# Substitutions in a nanobody designed against PurS

A tryptophan on a beta strand, next to a helix rich in charged side chains, marks this site on phosphoribosylformylglycinamidine synthase subunit PurS from an unclassified Synechococcus. The binder is a 122-residue nanobody. Every structure and binding effect described here is a computational prediction, not a measurement.

Target sequence: MPRYQARVLVNLRSSVLDPAGEATRSAAFRLGVDGVSKLRIGKAVELELEAPDEDEARRRLELLSDRLLANPVIENWTLELQQA

Starting nanobody: QVQLQESGGGLVQAGGSLRLSCAAAGRISSISRIGWFRQAPGKEREFVGTMLWRIGITYYADSVKGRFIISRDNAKNTVYLQMNSLKPEDTAVYYCAAGSNGNFEPESFDYWGQGTQVTVSS

Structure prediction before any mutation:
Amino acid sequence: MPRYQARVLVNLRSSVLDPAGEATRSAAFRLGVDGVSKLRIGKAVELELEAPDEDEARRRLELLSDRLLANPVIENWTLELQQA
Amino acid sequence: QVQLQESGGGLVQAGGSLRLSCAAAGRISSISRIGWFRQAPGKEREFVGTMLWRIGITYYADSVKGRFIISRDNAKNTVYLQMNSLKPEDTAVYYCAAGSNGNFEPESFDYWGQGTQVTVSS
């Protein structure tokens, strides 16, 4: 059965405040890193799965992303998928 | 690439209904979501609703929730927008869009149809 490697990137929607991102941007300025006008923090979820084909792999990963990995009210997700 | 074609727009009286269609062709296997946006003259394009087309999960803007229903026909690679209880405020060009992620922002949708005009008269 084919094996897939996946990364799901979960970020707050652009309209949602990101206090951790702002705090990090402020710290970057204090460190002497200038020019950061926008800094957003999210999470990366990396996993492997076995599926009969790419379409079924995407279906399972989309379900996982939408129902478990992200809160669709306040977060977006992006799926990166490749066959191992 | 993915090609999207909307149809079903027109003129309708307030309280009426219309069903829009979005036919998808091309490399649709990489698409996670098909959605509907609308744009009234002089306003920004706004989100109407979307579907994760493989699994059928839908999300709607608050302004249309309970009135608009997104459905699909996978045999035809077609997504529909059933618009009920139409109001003059629903007057806009309606766009079908497709994207490869779980984002509702217009910027995250890679493919767009040409739009179909919906006009709701009072």

Numbering runs sequentially along each chain, rather than by an antibody scheme. In the starting model, the nanobody's CDR1 and CDR2 loops face the target helix spanning Asp55 to Arg67. CDR3 meets the target strand around Trp77 and the loop bearing Arg13 and Ser14. Each round makes substitutions in the parent sequence, the best design so far, which is replaced only when a variant improves on it.

Round 1. Ser32Tyr replaces a small CDR1 residue that hydrogen-bonds to and rests against target Glu62. This substitution is predicted to impair binding severely. The variant cannot be placed on the target with confidence, perhaps because a long, rigid aromatic side chain does not fit where serine sat.

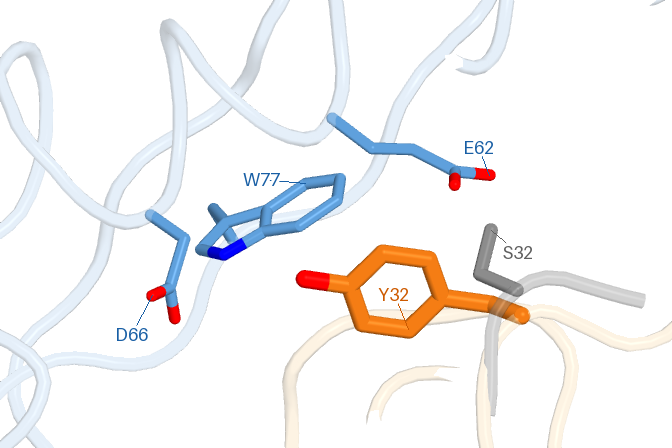
Close-up of Ser32Tyr with target Glu62, Asp66 and Trp77, showing the old side chain in gray, the new one in orange and target residues in blue. These views use one predicted model apiece and draw its polar contacts as dashes; a bond that most other predictions lack is treated as absent in the text.

Round 2. Phe104Trp enlarges the CDR3 ring that lies against target Arg13. In predicted binding, it is neither a gain nor a loss. Tryptophan keeps the contact, while binder Ser32 stops packing against target Glu62. Either aromatic face probably suits the arginine's flat, positively charged end.

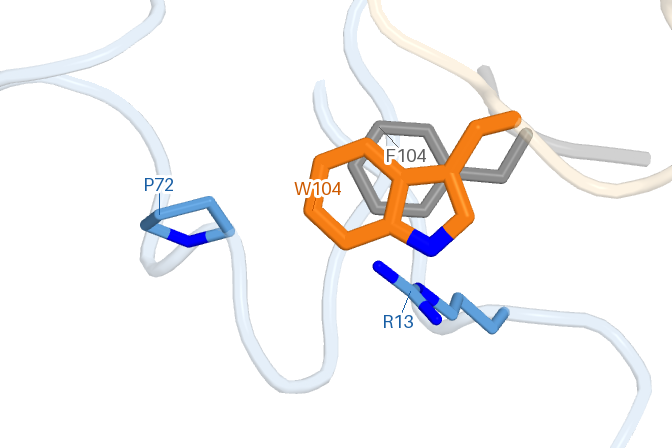
Close-up of Phe104Trp with target Arg13 and Pro72.

Round 3. Arg54Leu/Gly102Ser/Phe104Trp alters two loops. In CDR2, Arg54 forms salt bridges with target Asp55 and Glu62 and packs against Arg58 and Arg59. In CDR3, Gly102 makes a backbone-to-backbone hydrogen bond with target Trp77, and Phe104 touches Arg13. For predicted binding, the combination is detrimental. Ser102 adds contacts with Trp77 and Trp104 stays on Arg13, but Leu54 retains only the two arginine contacts. Binder Arg33 also loses its salt bridge to target Asp66. The missing charge at position 54 is a plausible cause, though it is not tested alone.

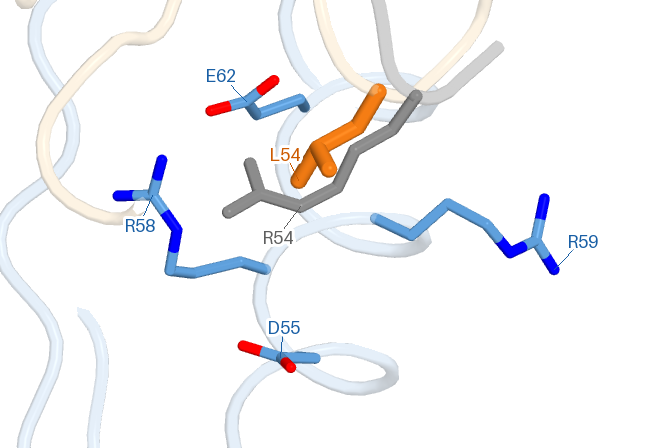
Close-up of Arg54Leu with target Asp55, Arg58, Arg59 and Glu62.

Round 4. Ser29Thr/Tyr59Arg/Asn103Trp changes one residue in each CDR. Ser29 grazes target Arg58, Tyr59 hydrogen-bonds to Asp66 and packs against it and Pro72, and Asn103 rests on Asn76. The variant is predicted to engage the target less strongly than the parent sequence. Thr29 remains peripheral, and Trp103 adds a hydrogen bond to target Thr78, but Arg59 only brushes Pro72. Losing the tyrosine's contacts may outweigh the new bond.

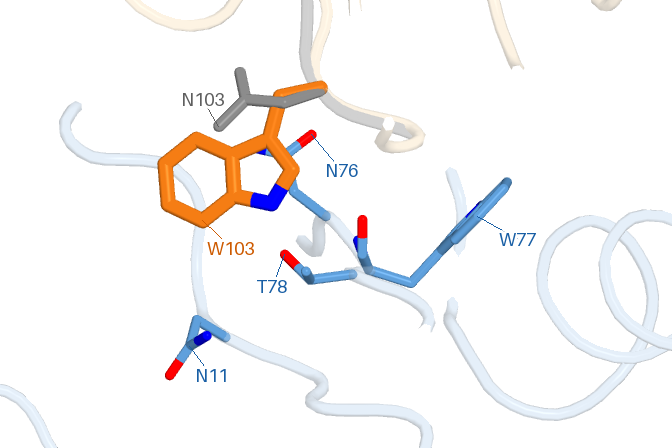
Close-up of Asn103Trp with target Asn11, Asn76, Trp77 and Thr78.

Round 5. Glu105Asp shortens a CDR3 side chain that hydrogen-bonds to target Ser14. If the binder takes it on, engagement is expected to be preserved. Asp105 only skims target Ser14 and Asn76, and the salt bridge from binder Arg33 disappears. Neither lost interaction seems essential.

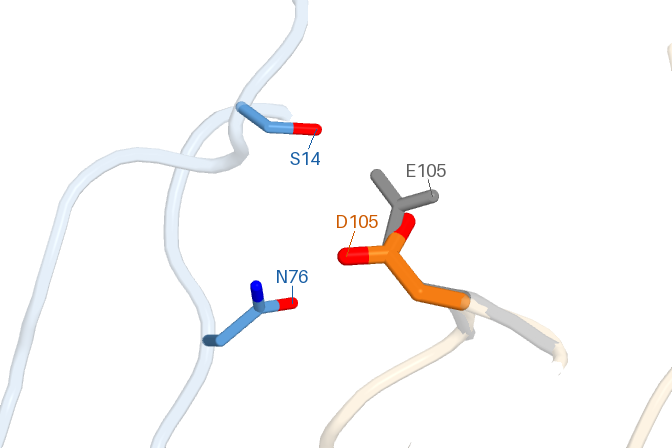
Close-up of Glu105Asp with target Ser14 and Asn76.

Round 6. Ser30Arg/Gly102Val/Phe104Ile replaces a CDR1 serine with no stable target contact, the glycine bonded to target Trp77, and the ring on Arg13. As modeled, the set appears to impair binding. No reliable binding geometry emerges, so contacts cannot show which substitution is responsible.

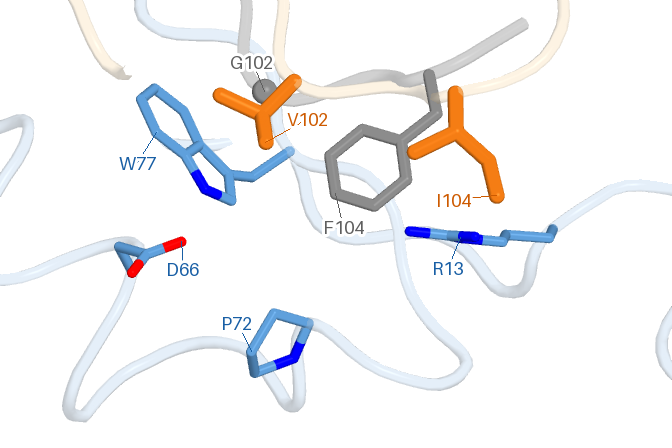
Close-up of Gly102Val and Phe104Ile with target Arg13, Asp66, Pro72 and Trp77.

Round 7. Gly102Ile puts a branched side chain on the residue whose backbone pairs with target Trp77. In predicted binding, it is a step backward from the parent sequence. The placement is again uncertain. Isoleucine, like valine, branches right beside the backbone and may crowd the close approach that this hydrogen bond requires.

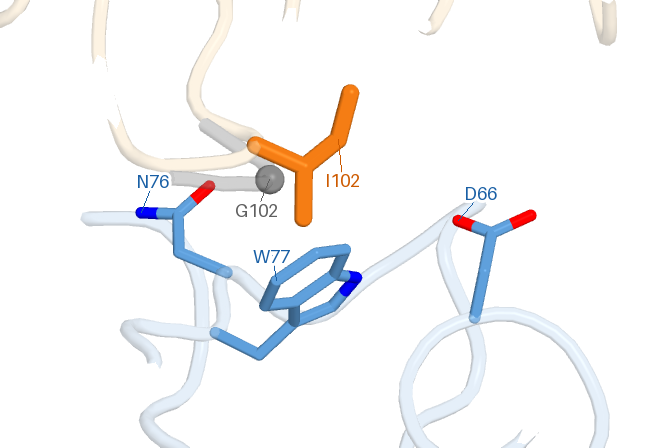
Close-up of Gly102Ile with target Asp66, Asn76 and Trp77.

Round 8. Ile57Trp enlarges a CDR2 residue that leans on target Arg67. The computed effect on binding is detrimental. Trp57 reaches target Leu63 and Asp66 as well, but binder Ile55 shifts from target Arg59 to Glu62, and binder Ser32 and Tyr59 lose packing. The large ring seems to gain its contacts by unsettling its neighbors.

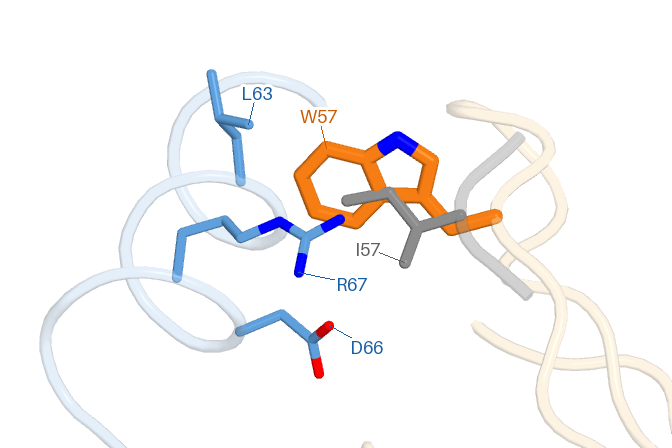
Close-up of Ile57Trp with target Leu63, Asp66 and Arg67.

Round 9. Leu52Lys/Ile57Asn/Tyr59Ile reworks CDR2, where Leu52 packs against target Asp66 and Trp77, Ile57 against Arg67, and Tyr59 against Asp66 and Pro72. The variant is predicted to engage the target far less strongly than the parent sequence. It yields no trustworthy arrangement of the complex. Burying a lysine and removing the tyrosine's hydroxyl could both contribute.

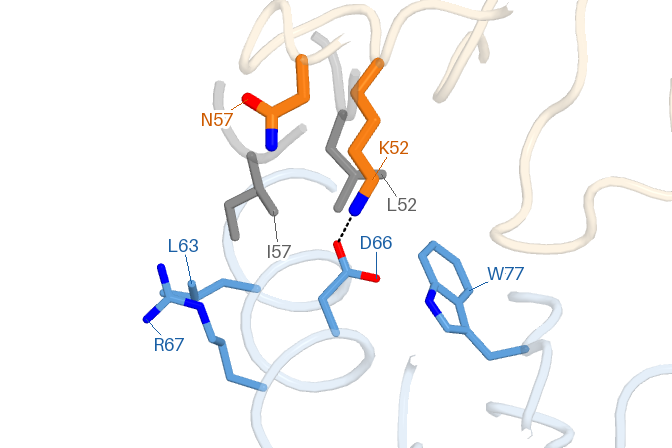
Close-up of Leu52Lys and Ile57Asn with target Leu63, Asp66, Arg67 and Trp77.

Round 10. Ile31Gly/Gly102Leu/Asn103Ser changes a CDR1 residue that brushes target Glu62 and the CDR3 pair on Trp77 and Asn76. With these substitutions, predicted engagement is impaired. Gly31 makes no lasting contact, Ser103 stays on Asn76, and Leu102 keeps the backbone bond while packing against target Pro72 and Trp77. However, binder Ser32, Arg33 and Ile55 each lose a contact with the helix. Leucine's bulk or a looser CDR1 may shift the fit.

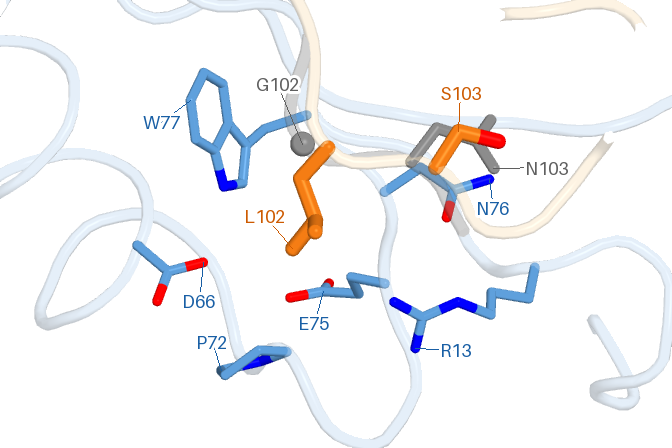
Close-up of Gly102Leu and Asn103Ser with target Arg13, Asp66, Pro72, Glu75, Asn76 and Trp77.

Round 11. Tyr59Ser removes the CDR2 ring that spans target Asp66 and Pro72. In the model, this substitution weakens binding. Ser59 has no consistent target contact. It still has a hydroxyl, but evidently lacks the reach to bond with the aspartate or cover the proline.

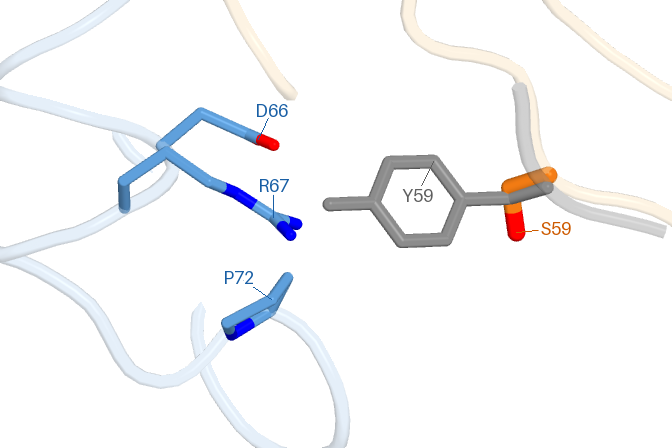
Close-up of Tyr59Ser with target Asp66, Arg67 and Pro72.

Round 12. Gly102Ser/Phe104Trp/Glu105Asp changes the CDR3 residues facing target Trp77, Arg13 and Ser14. In predicted binding, it is an improvement, and it becomes the parent sequence. Ser102 keeps the backbone pairing, adds a side-chain hydrogen bond to the backbone of Trp77 and packs against that residue. Trp104 and Asp105 hold their predecessors' contacts, while binder Ser32 loses packing and Arg33 its salt bridge. A small hydroxyl plausibly suits the exposed target backbone, and the other two substitutions were neutral singly, but serine is never tested alone.

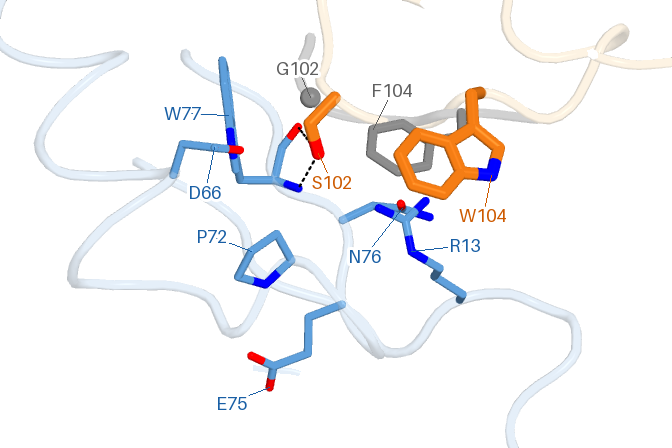
Close-up of Gly102Ser and Phe104Trp with target Arg13, Asp66, Pro72, Glu75, Asn76 and Trp77.

Round 13. Leu52Arg/Arg54Leu/Trp104Arg replaces the leucine on target Asp66 and Trp77, the arginine bridging Asp55 and Glu62, and the ring on Arg13. For predicted binding, the set is strongly detrimental. The model finds no dependable placement. Possible causes include a buried charge at 52, missing salt bridges at 54, and repulsion between binder Arg104 and target Arg13.

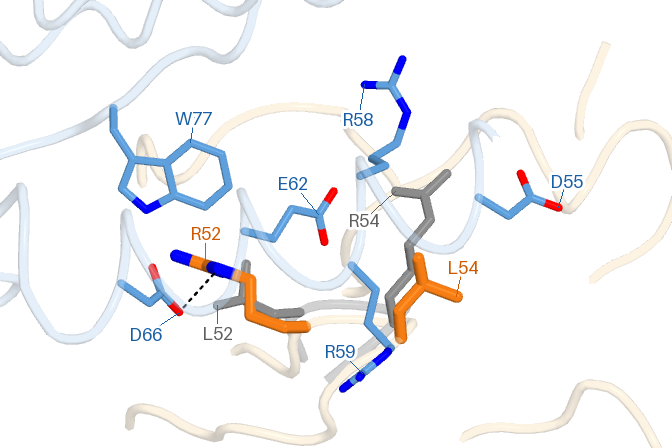
Close-up of Arg54Leu and Leu52Arg with target Asp55, Arg58, Arg59, Glu62, Asp66 and Trp77.

Round 14. Ser32Ile/Ile57Arg/Asn101His involves all three CDRs. Ser32 hydrogen-bonds to target Glu62 and now touches Trp77, Ile57 leans on Arg67, and Asn101 rests on Thr78. The variant is predicted to engage the target more strongly than the parent sequence, and replaces it. Ile32 packs against Trp77, His101 stays on Thr78, and Arg57 forms a salt bridge with target Asp66, which binder Ile55 now touches too. Binder Tyr59 loses its hydrogen bond and proline contact, and Asp105 its bond to Ser14. Hydrophobic packing at 32 and charge pairing at 57 may compensate, but their shares cannot be separated.

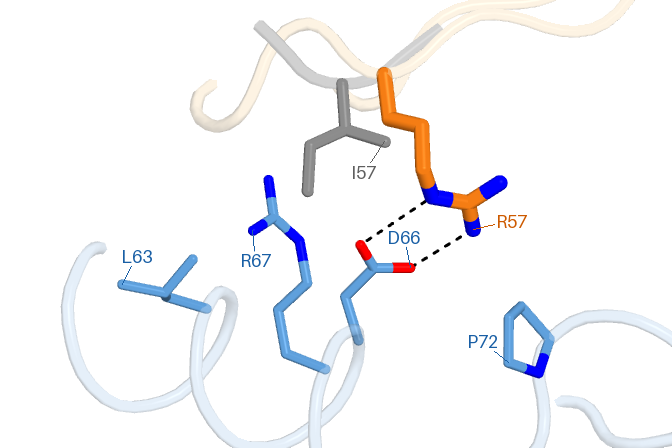
Close-up of Ile57Arg with target Leu63, Asp66, Arg67 and Pro72.

Round 15. Arg33Gln neutralizes a binder residue that by now has no persistent target contact. If the binder takes it on, engagement is expected to be enhanced, so it joins the parent sequence. Gln33 makes no stable contact either. Elsewhere, binder Tyr59 regains target Asp66 and Pro72, the backbone of Ser102 bonds to target Arg13, and Arg57 loses its salt bridge. The benefit seems indirect, perhaps because removing an unpaired charge lets the loops settle.

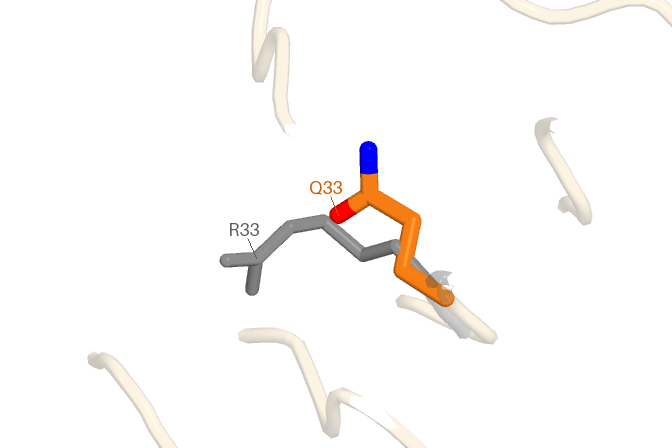
Close-up of Arg33Gln, with no target residue near enough to be drawn.

Round 16. Ser29Ala removes a hydroxyl from the CDR1 residue that grazes target Arg58. As modeled, it appears to leave binding unaffected, and the parent sequence stands. Alanine makes the same faint contact, suggesting that the hydroxyl contributes little.

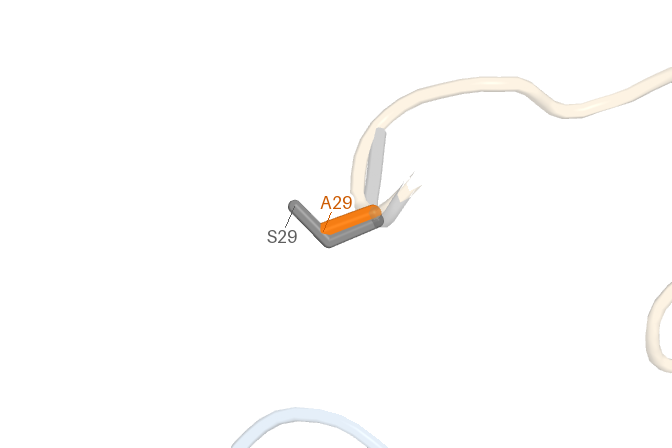
Close-up of Ser29Ala, with no target residue close enough to appear.

The best design overall comes from round 15 and carries Ser32Ile/Arg33Gln/Ile57Arg/Asn101His/Gly102Ser/Phe104Trp/Glu105Asp. Its predicted binding is far better than that of the starting nanobody, and its interface is modeled with confidence.

Final nanobody: QVQLQESGGGLVQAGGSLRLSCAAAGRISSIIQIGWFRQAPGKEREFVGTMLWRIGRTYYADSVKGRFIISRDNAKNTVYLQMNSLKPEDTAVYYCAAGSHSNWDPESFDYWGQGTQVTVSS

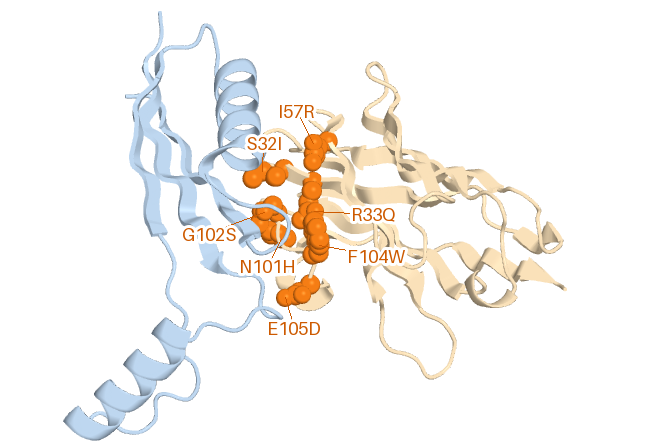
The whole final complex, with the target in pale blue, the binder in pale orange and side chains that differ from the start as orange spheres.

Along the target helix, the predictions favor a positive side chain at binder position 54 to pair with Asp55 and Glu62, hydrophobic packing from binder Leu52 and Ile55, and a tyrosine at 59 to span target Asp66 and Pro72. Around target Trp77, they favor a small hydrogen-bonding serine at binder position 102 and accept isoleucine at 32. Target Arg13 takes either aromatic ring tried at 104, and Ser14 either acid at 105. Neutral glutamine is preferred to arginine at 33. Binder Arg57 is accommodated, though it ends up beside the like charge of target Arg67.

The predictions argue against tyrosine at binder position 32, tryptophan at 57, serine at 59 and branched hydrophobic residues at 102. Positive charges at 52 or 104 and leucine at 54 also look unfavorable, although they appear only in combinations.